# Designing a minibinder against an S9 peptidase domain

The target is a peptidase S9 prolyl oligopeptidase catalytic domain-containing protein from Chloroflexota; the sequence here may be a single domain of it. The site consists of a strand and the helices and loops around it.

Target sequence: MYSGLCLSIKGYADLKDVLAGAEFLKGLDYVDADNLGITGTSYGGIMSMCAVCFAPGSFQAAAPMSGYADWPELRHEVELRHLKLMDHEFGPYEQNSEAWRRSSPIYTVGNATTPCFVLHGEGDEPRSNASRAFVHRMRQHYKTVRYKTYLNEGYYVRSTENLRQMFTDVADFFDYYLKG

The binder has 67 residues, with four strands and a helix.

Starting binder: MKKSEANIFSLKIGGQVILVFNKNSKPVIEEYIIKFGEKEITIRSVTVPSTKDEIFKTMLKLSKEFL

This is the structural model for those sequences.
């Protein structure tokens, strides 16, 4: 699986798969097609960020949890097998750095129209800094974005108290931005 | 006193789960399977009262599918 719009790794979802699912949902007679929110953790957080930047209008609110938006920086955080898949998708980085950047959400935030709530564990330093960089870039482009970290958490928010708080925060965010 | 409902969809694609929220939905539990290219998208719909407790419980349950 690969998308020409964003990160795609064989065996994983990419943005086009997410958008196909969303279009199916929009066709259901009981779904309000103009009031969809997207969220997810890890790869789902990545896809939420990709949806905001590469498919503006597909969702009306987005809450990426533990996401990533900068593929050149992601090269330093992934296993060799994933790195080889990224090199296959975009070409080797040293000769193809522009393709890597153009496929990264952080470099396309100018197209974003969707209110975005970025969530990350505070102690996940390299990846939480990437979420902070995404938020900073969104704000530089005058986009509606909120950012929250959860104390004493790494990549995955694990404690029951923090999970309850995080999911409640997302629910409140969607309640505000999605019309019923 | 009336309560609105929330429909929470889990989109499962290649072992990954993405959640989609919609507030204008009927109280139905449904499952859809669609094929897109070489992938299969399994969509489950859960409808709950739109209260913080019910939404939290549903999100926690669904989040264990991608943790």
């Amino acid at each position: 699986m690969y998308s020409g719009l964003c990160l795609s790794i064989k065996g994983y979802a990419d943005l086009k798969d997410v958008l196909a699912g969303a279009e199916f949902l929009k066709g259901l007679d009981y779904v309000d097609a103009d009031n969809l929110g997207i969220t997810g953790t890890s790869y789902g957080g990545i896809m939420s960020m990709c949806a905001v930047c590469f498919a503006p209008g597909s969702f009306q609110a987005a809450a990426p949890m533990s996401g990533y938006a900068d593929w050149p920086e992601l090269r330093h955080e992934v296993e060799l097998r994933h790195l080889k898949l990224m090199d296959h998708e975009f070409g080797p980085y040293e000769q193809n750095s522009e393709a890597w950047r153009r496929s990264s959400p952080i470099y396309t935030v100018g197209n974003a129209t969707t209110p975005c709530f970025v969530l990350h564990g505070e102690g996940d330093e390299p990846r939480s800094n990437a979420s902070r960089a995404f938020v900073h870039r969104m704000r530089q482009h005058y986009k509606t974005v909120r950012y929250k970290t959860y104390l004493n958490e790494g990549y995955y928010v694990r404690s029951t108290e923090n999970l309850r708080q995080m999911f409640t925060d997302v629910a409140d965010f969607f309640d505000y931005y999605l019309k019923g | 006193m009336k309560k609105s409902e929330a429909n929470i969809f889990s989109l499962k694609i290649g072992g990954q789960v993405i959640l989609v929220f919609n507030k204008n939905s009927k109280p139905v539990i449904e499952e859809y399977i669609i094929k897109f290219g070489e992938k299969e998208i399994t969509i489950r719909s859960v409808t709950v009262p739109s209260t913080k407790d019910e939404i939290f419980k549903t999100m926690l349950k669904l989040s264990k599918e991608f943790l």

The structures here are computed, so read every effect on binding as a prediction rather than a measurement. Each candidate makes several swaps in the parent, the best design so far, and is compared with it.

## L to V at position 11, S to M at 25, F to H at 36, I to S at 55

Q: What follows from these swaps across the binder's sheet, loop and helix?

A: Predicted binding hardly moves, and the parent stays. H36 hydrogen-bonds to target D17, while the smaller V11 and S55 lose their packing against target G21 and A171. Gains and losses may cancel.

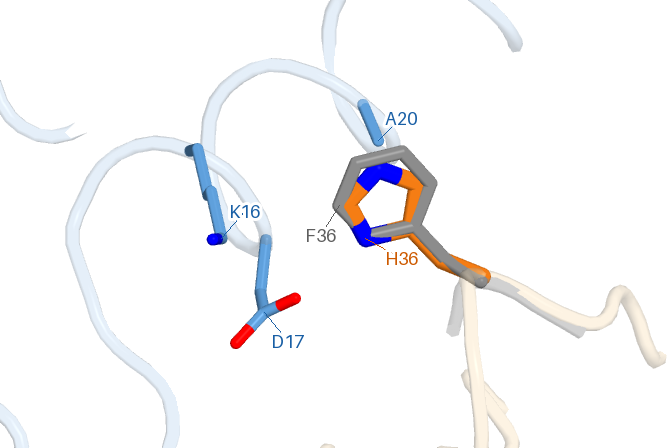
F to H at position 36, with the old side chain gray, the new one orange, and target K16, D17 and A20 blue. In every panel, a dashed line is a polar contact in that particular model; the text goes by what most predictions agree on, which may be fewer bonds.

## Y to L at position 32, M to W at 59

Q: Suppose the third strand loses an aromatic residue and the helix gains one?

A: The pair is predicted to weaken binding greatly. In the parent, Y32 rests against target F24 and L28 and hydrogen-bonds to target Y30, while M59 meets target F167. The candidate cannot be placed reliably, so its contacts are unknown.

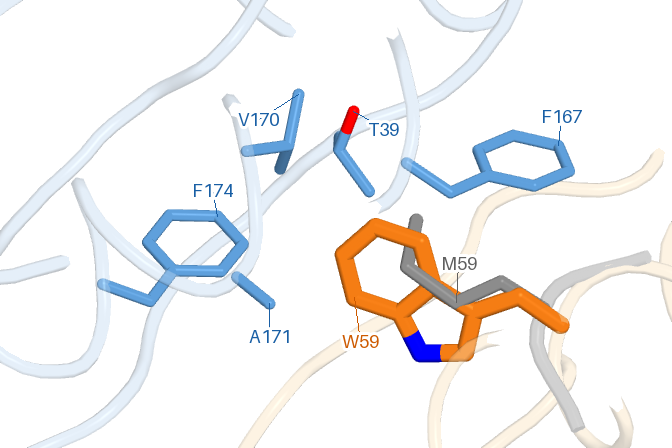
M to W at position 59, with target F167, V170 and F174.

## K to N at position 26, Y to V at 32, K to E at 52, F to L at 56

Q: How does the binder fare with two lysines and two aromatics replaced?

A: This is expected to hurt badly. The parent's K52 forms a salt bridge with target D172, and its F56 lies against target L163, R164 and F167. Charge repulsion and lost ring packing are plausible causes, but the new arrangement is too uncertain to tell.

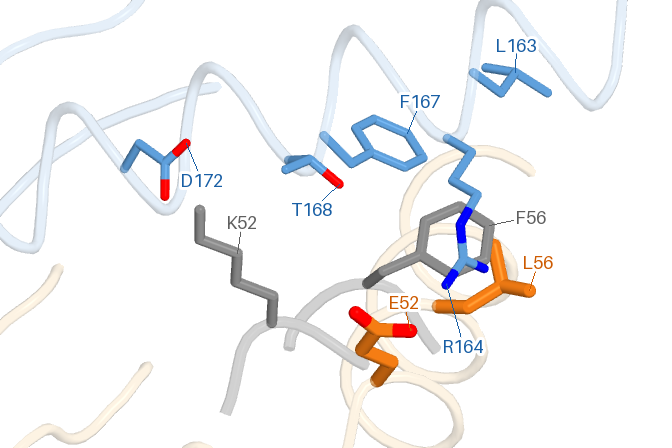
F to L at position 56 and K to E at 52, overlaid on the parent's pose, with target R164, F167 and D172.

## N to V at position 7, E to T at 38, K to M at 52, L to I at 60

Q: What about a less polar set, running from the first strand to the helix?

A: Binding is predicted to weaken sharply, and no dependable complex emerges. The parent's N7 touches target Y30, and its L60 touches target F167. Methionine cannot keep the salt bridge of binder K52, though any of the swaps could contribute.

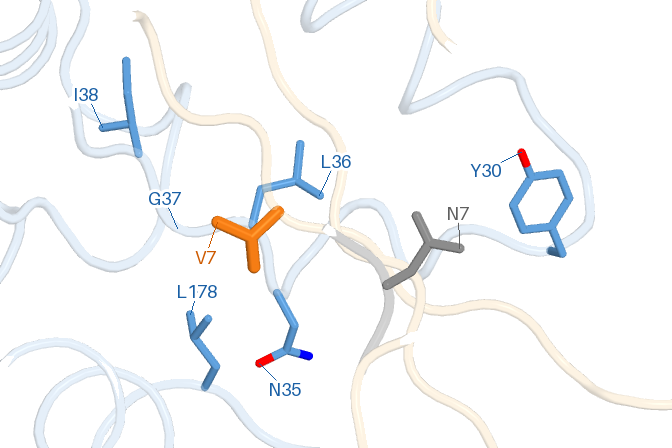
N to V at position 7, overlaid on the parent's pose, with target Y30, N35 and L36.

## K to R at position 39, I to N at 43, M to I at 59, L to M at 60

Q: Where do paired swaps in the fourth strand and the helix lead?

A: They are expected to hurt. R39 keeps the salt bridge to target D17, I59 still meets target F167, and M60 shifts to target L163. N43 loses the packing that isoleucine makes with target F24 and L25, a greasy patch that probably suits a polar amide poorly.

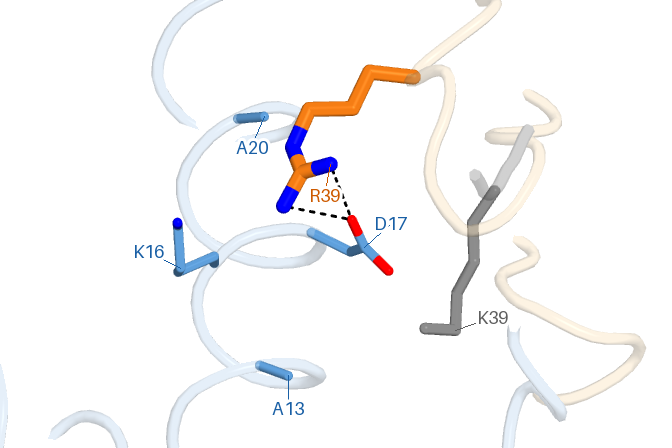
K to R at position 39, the parent overlaid on the new pose, with target K16, D17 and A20.

## F to G at position 9, K to Q at 39, I to R at 41, F to M at 56

Q: And if the first and fourth strands change along with the helix?

A: The prediction is much weaker binding, with no trustworthy placement. Glycine removes the ring that binder F9 sets against target L25, Y30 and V31, and it tends to destabilize strands. The binder's K39 charge and F56 ring also go, so the cause stays open.

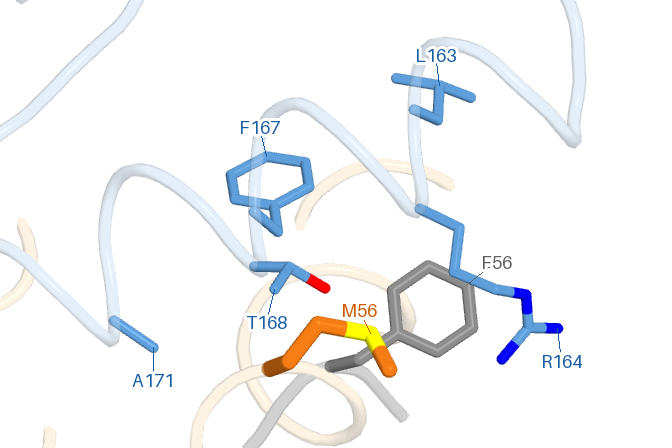
F to M at position 56, with target L163, R164 and F167.

## Q to K at position 16, F to S at 36

Q: What do a lysine in the second strand and a serine in the third bring?

A: They are predicted to strengthen binding, and both carry forward. Binder K16 lies against target Y12 and Y43, as the glutamine does. S36 gives up the ring's contacts with target K16 and A20 but hydrogen-bonds to target D17. A polar group may suit that acid, although H36 makes such a bond in a candidate with no net gain.

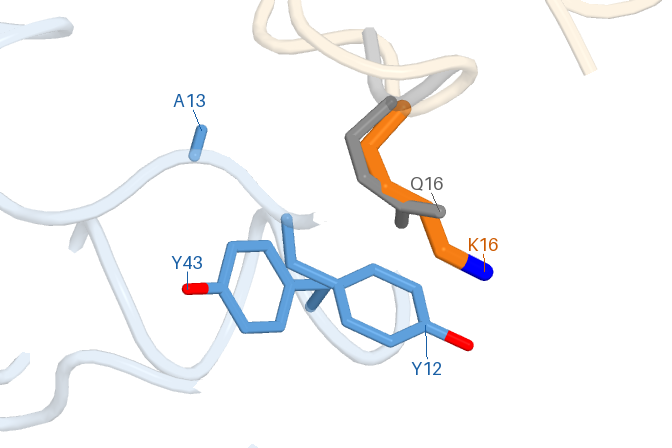
Q to K at position 16, with target Y12, A13 and Y43.

## F to Y at position 21, S to K at 45

Q: What happens with an added hydroxyl in the second strand and a lysine in the fourth?

A: Together they are expected to hurt severely. Y21 keeps the backbone hydrogen bond to target G37 and the contact with target F174, but trades target T39 for L178. K45 settles against target Y30, which binder F9 loses. Either swap could be disturbing the nonpolar packing.

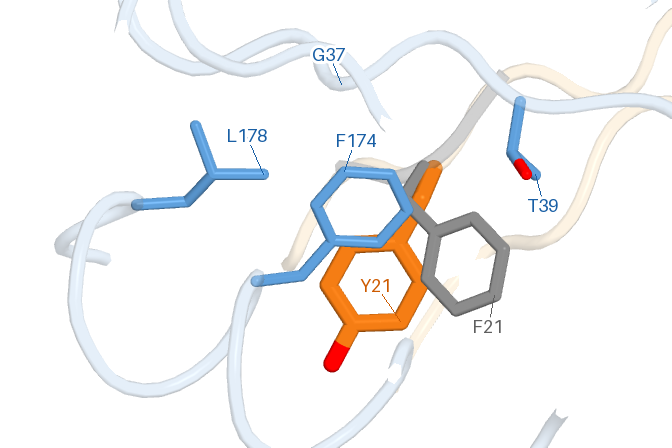
F to Y at position 21, with target G37, T39, F174 and L178.

## N to D at position 7, L to R at 19, I to V at 43, F to Y at 56

Q: How do new charges and a shorter side chain in the sheet combine with a tyrosine in the helix?

A: Predicted binding weakens markedly. R19 and Y56 retain their predecessors' contacts, but V43 only grazes target F24 and L25, and binder D53 loses its salt bridge to target R164. Those losses may outweigh the added packing at target Y30.

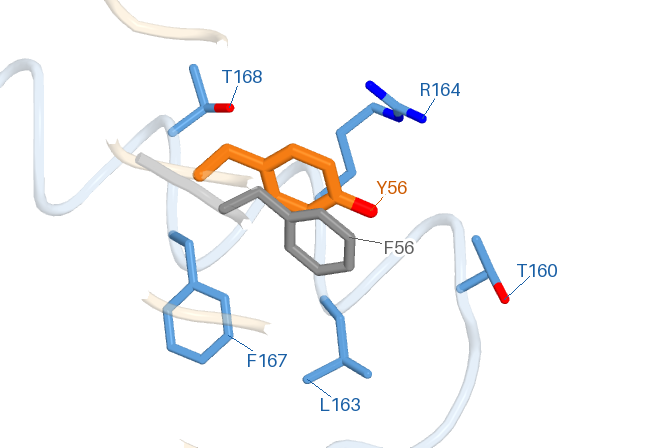
F to Y at position 56, with target L163, R164 and F167.

## S to F at position 4, L to M at 19, V to L at 20, E to A at 30

Q: Does an all-nonpolar set in the opening loop and sheet change anything?

A: Binding is expected to stay about level, so the parent remains. F4 reaches target F174 and D175, and L20 exchanges target L25 and L36 for A22 and I38. M19 keeps its backbone bond to target T39 but loses the packing there. Contacts seem to be redistributed without benefit.

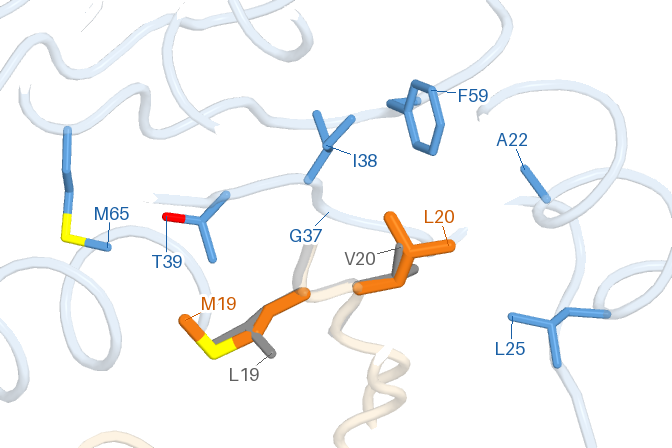
V to L at position 20 and L to M at 19, with target A22, I38, T39 and F59.

## L to N at position 19, I to V at 41

Q: What of an amide in the second strand and a smaller branch in the fourth?

A: These are predicted to weaken binding substantially. The contacts explain little: N19 still bonds to target T39, V41 still meets target D17, and binder F21 shifts its packing from target T39 to G37. Since arginine also accompanies a large loss and methionine does not, position 19 may prefer a nonpolar side chain.

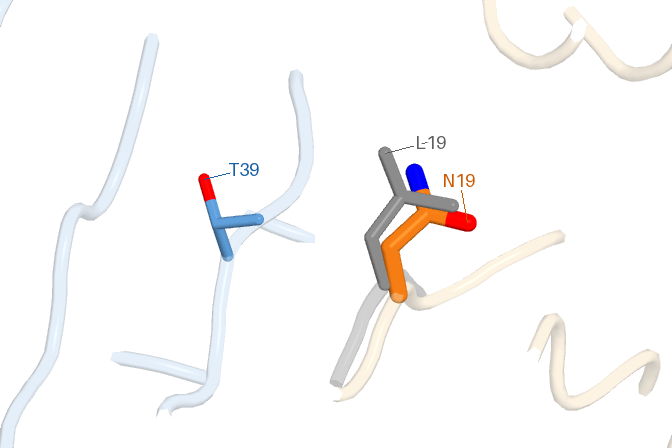
L to N at position 19, with target T39.

## K to R at position 23, S to L at 63

Q: Suppose a loop takes arginine and the far end of the helix takes leucine?

A: This is expected to help, and the candidate becomes the parent. R23 preserves the lysine's salt bridge to target D175 and its hydrogen bonds to the target backbone. L63 reaches target F167, where serine has no lasting contact, and binder L67 gains target L163. The extended nonpolar face is the likelier explanation, though neither swap is tested alone.

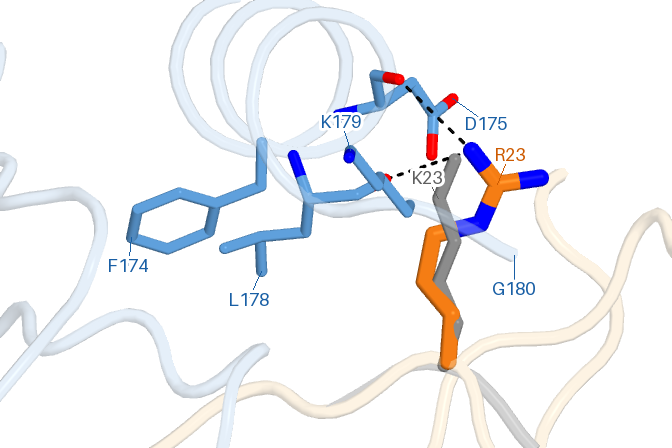
K to R at position 23, with target D175, L178 and G180.

## K to S at position 3, A to T at 6, N to S at 24, T to K at 42

Q: What comes of these scattered loop and strand swaps?

A: Binding is predicted to strengthen, and all four are kept. The contacts do not show why. S3 merely brushes target G180, T6 and K42 have no consistent target partner, and S24 loses the asparagine's hydrogen bond to the backbone of target Y30.

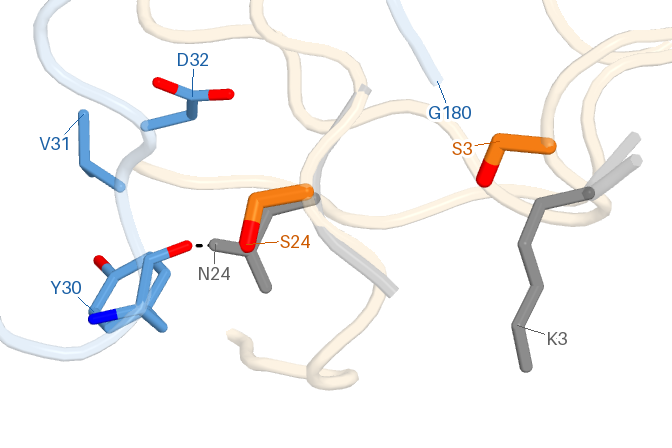
N to S at position 24 and K to S at 3, with target Y30 and G180.

## S to A at position 25, S to K at 50

Q: Does replacing two loop serines matter?

A: Little change in binding is predicted, and neither swap is kept. Unlike the serine, K50 forms a salt bridge with target D175, but binder R23 switches from that acid to target D32. The new bridge may largely replace an existing one.

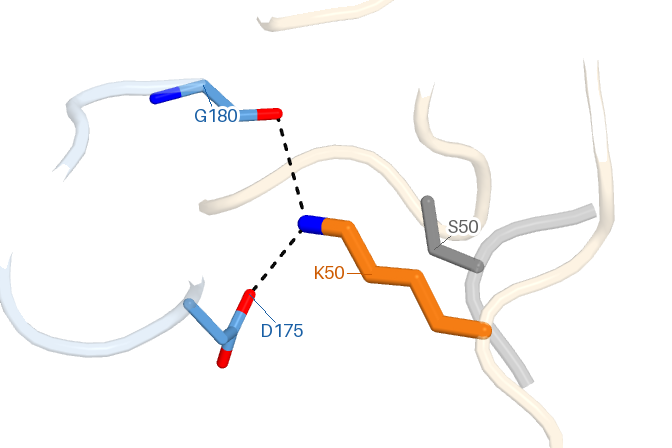
S to K at position 50, with target D175 and G180.

## V to W at position 20, Y to F at 32

Q: What if the second strand gains a large ring and the third loses a hydroxyl?

A: The combination is expected to hurt. W20 adds target V18, G21 and I38 to the valine's contacts, but binder F9, L11 and I13 each lose a partner, and F32 cannot hydrogen-bond to target Y30. Crowding, the missing bond or both may be responsible.

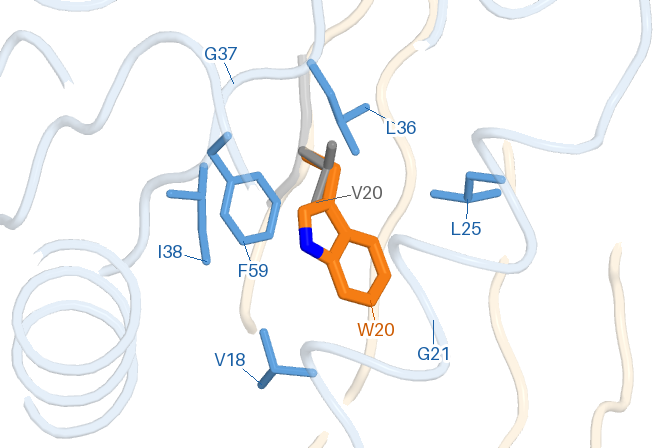
V to W at position 20, with target V18, G21, L25, I38 and F59.

## V to P at position 17, I to V at 18

Q: How does the second strand respond to neighboring proline and valine swaps?

A: Predicted binding is essentially unchanged, and the parent stands. P17, like the valine it replaces, only skims the target. Binder V18 keeps the isoleucine's contacts with target V18, I38 and Y43 and adds target M47, which may explain the tolerance.

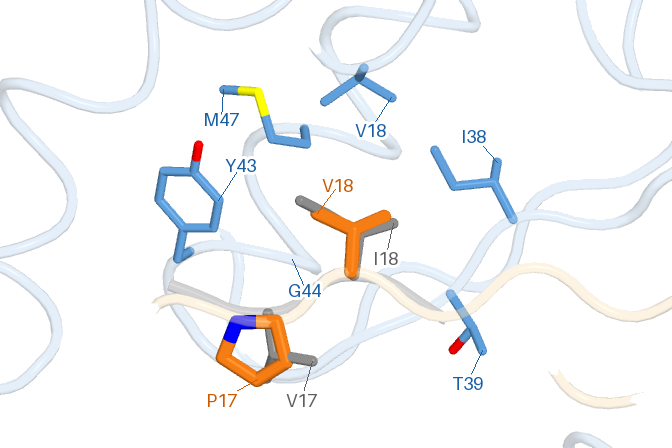
I to V at position 18 and V to P at 17, with target V18, I38, Y43 and M47.

## The final design and what the target wants

The best design is predicted to bind far more strongly than the start. It carries K to S at position 3, A to T at 6, Q to K at 16, K to R at 23, N to S at 24, F to S at 36, T to K at 42 and S to L at 63.

Final binder: MKSSETNIFSLKIGGKVILVFNRSSKPVIEEYIIKSGEKEIKIRSVTVPSTKDEIFKTMLKLLKEFL

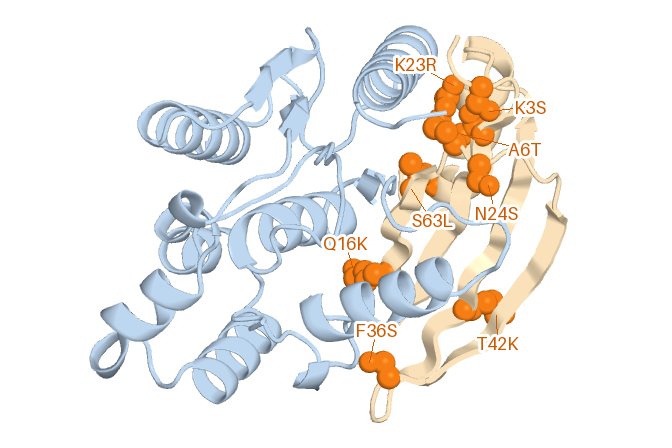
The final complex, with the target pale blue, the binder pale orange and side chains that differ from the start as orange spheres.

Because the swaps come in groups, preferences at single positions are inferences. The predictions favor a binder strand whose backbone pairs with target T39 and G37, with a nonpolar residue at 19, a modest aliphatic one at 20 and phenylalanine at 21. Beside it, they favor binder F9, Y32 and I43 covering the patch around target F24, L25 and Y30. On the binder's helix, they favor a long nonpolar face, with F56, M59, L60 and L63 gathered around target F167.

At the rim, the favored design matches polar partners: binder S36 and K39 with target D17, binder R23 with target D175, binder K52 with target D172, and binder D53 with target R164.

The predictions disfavor candidates that put polar residues at 19, tryptophan at 20 or tyrosine at 21, or that replace binder F9, Y32, I41, I43, K52 or F56. Extra contacts appear to offer little when they displace existing ones.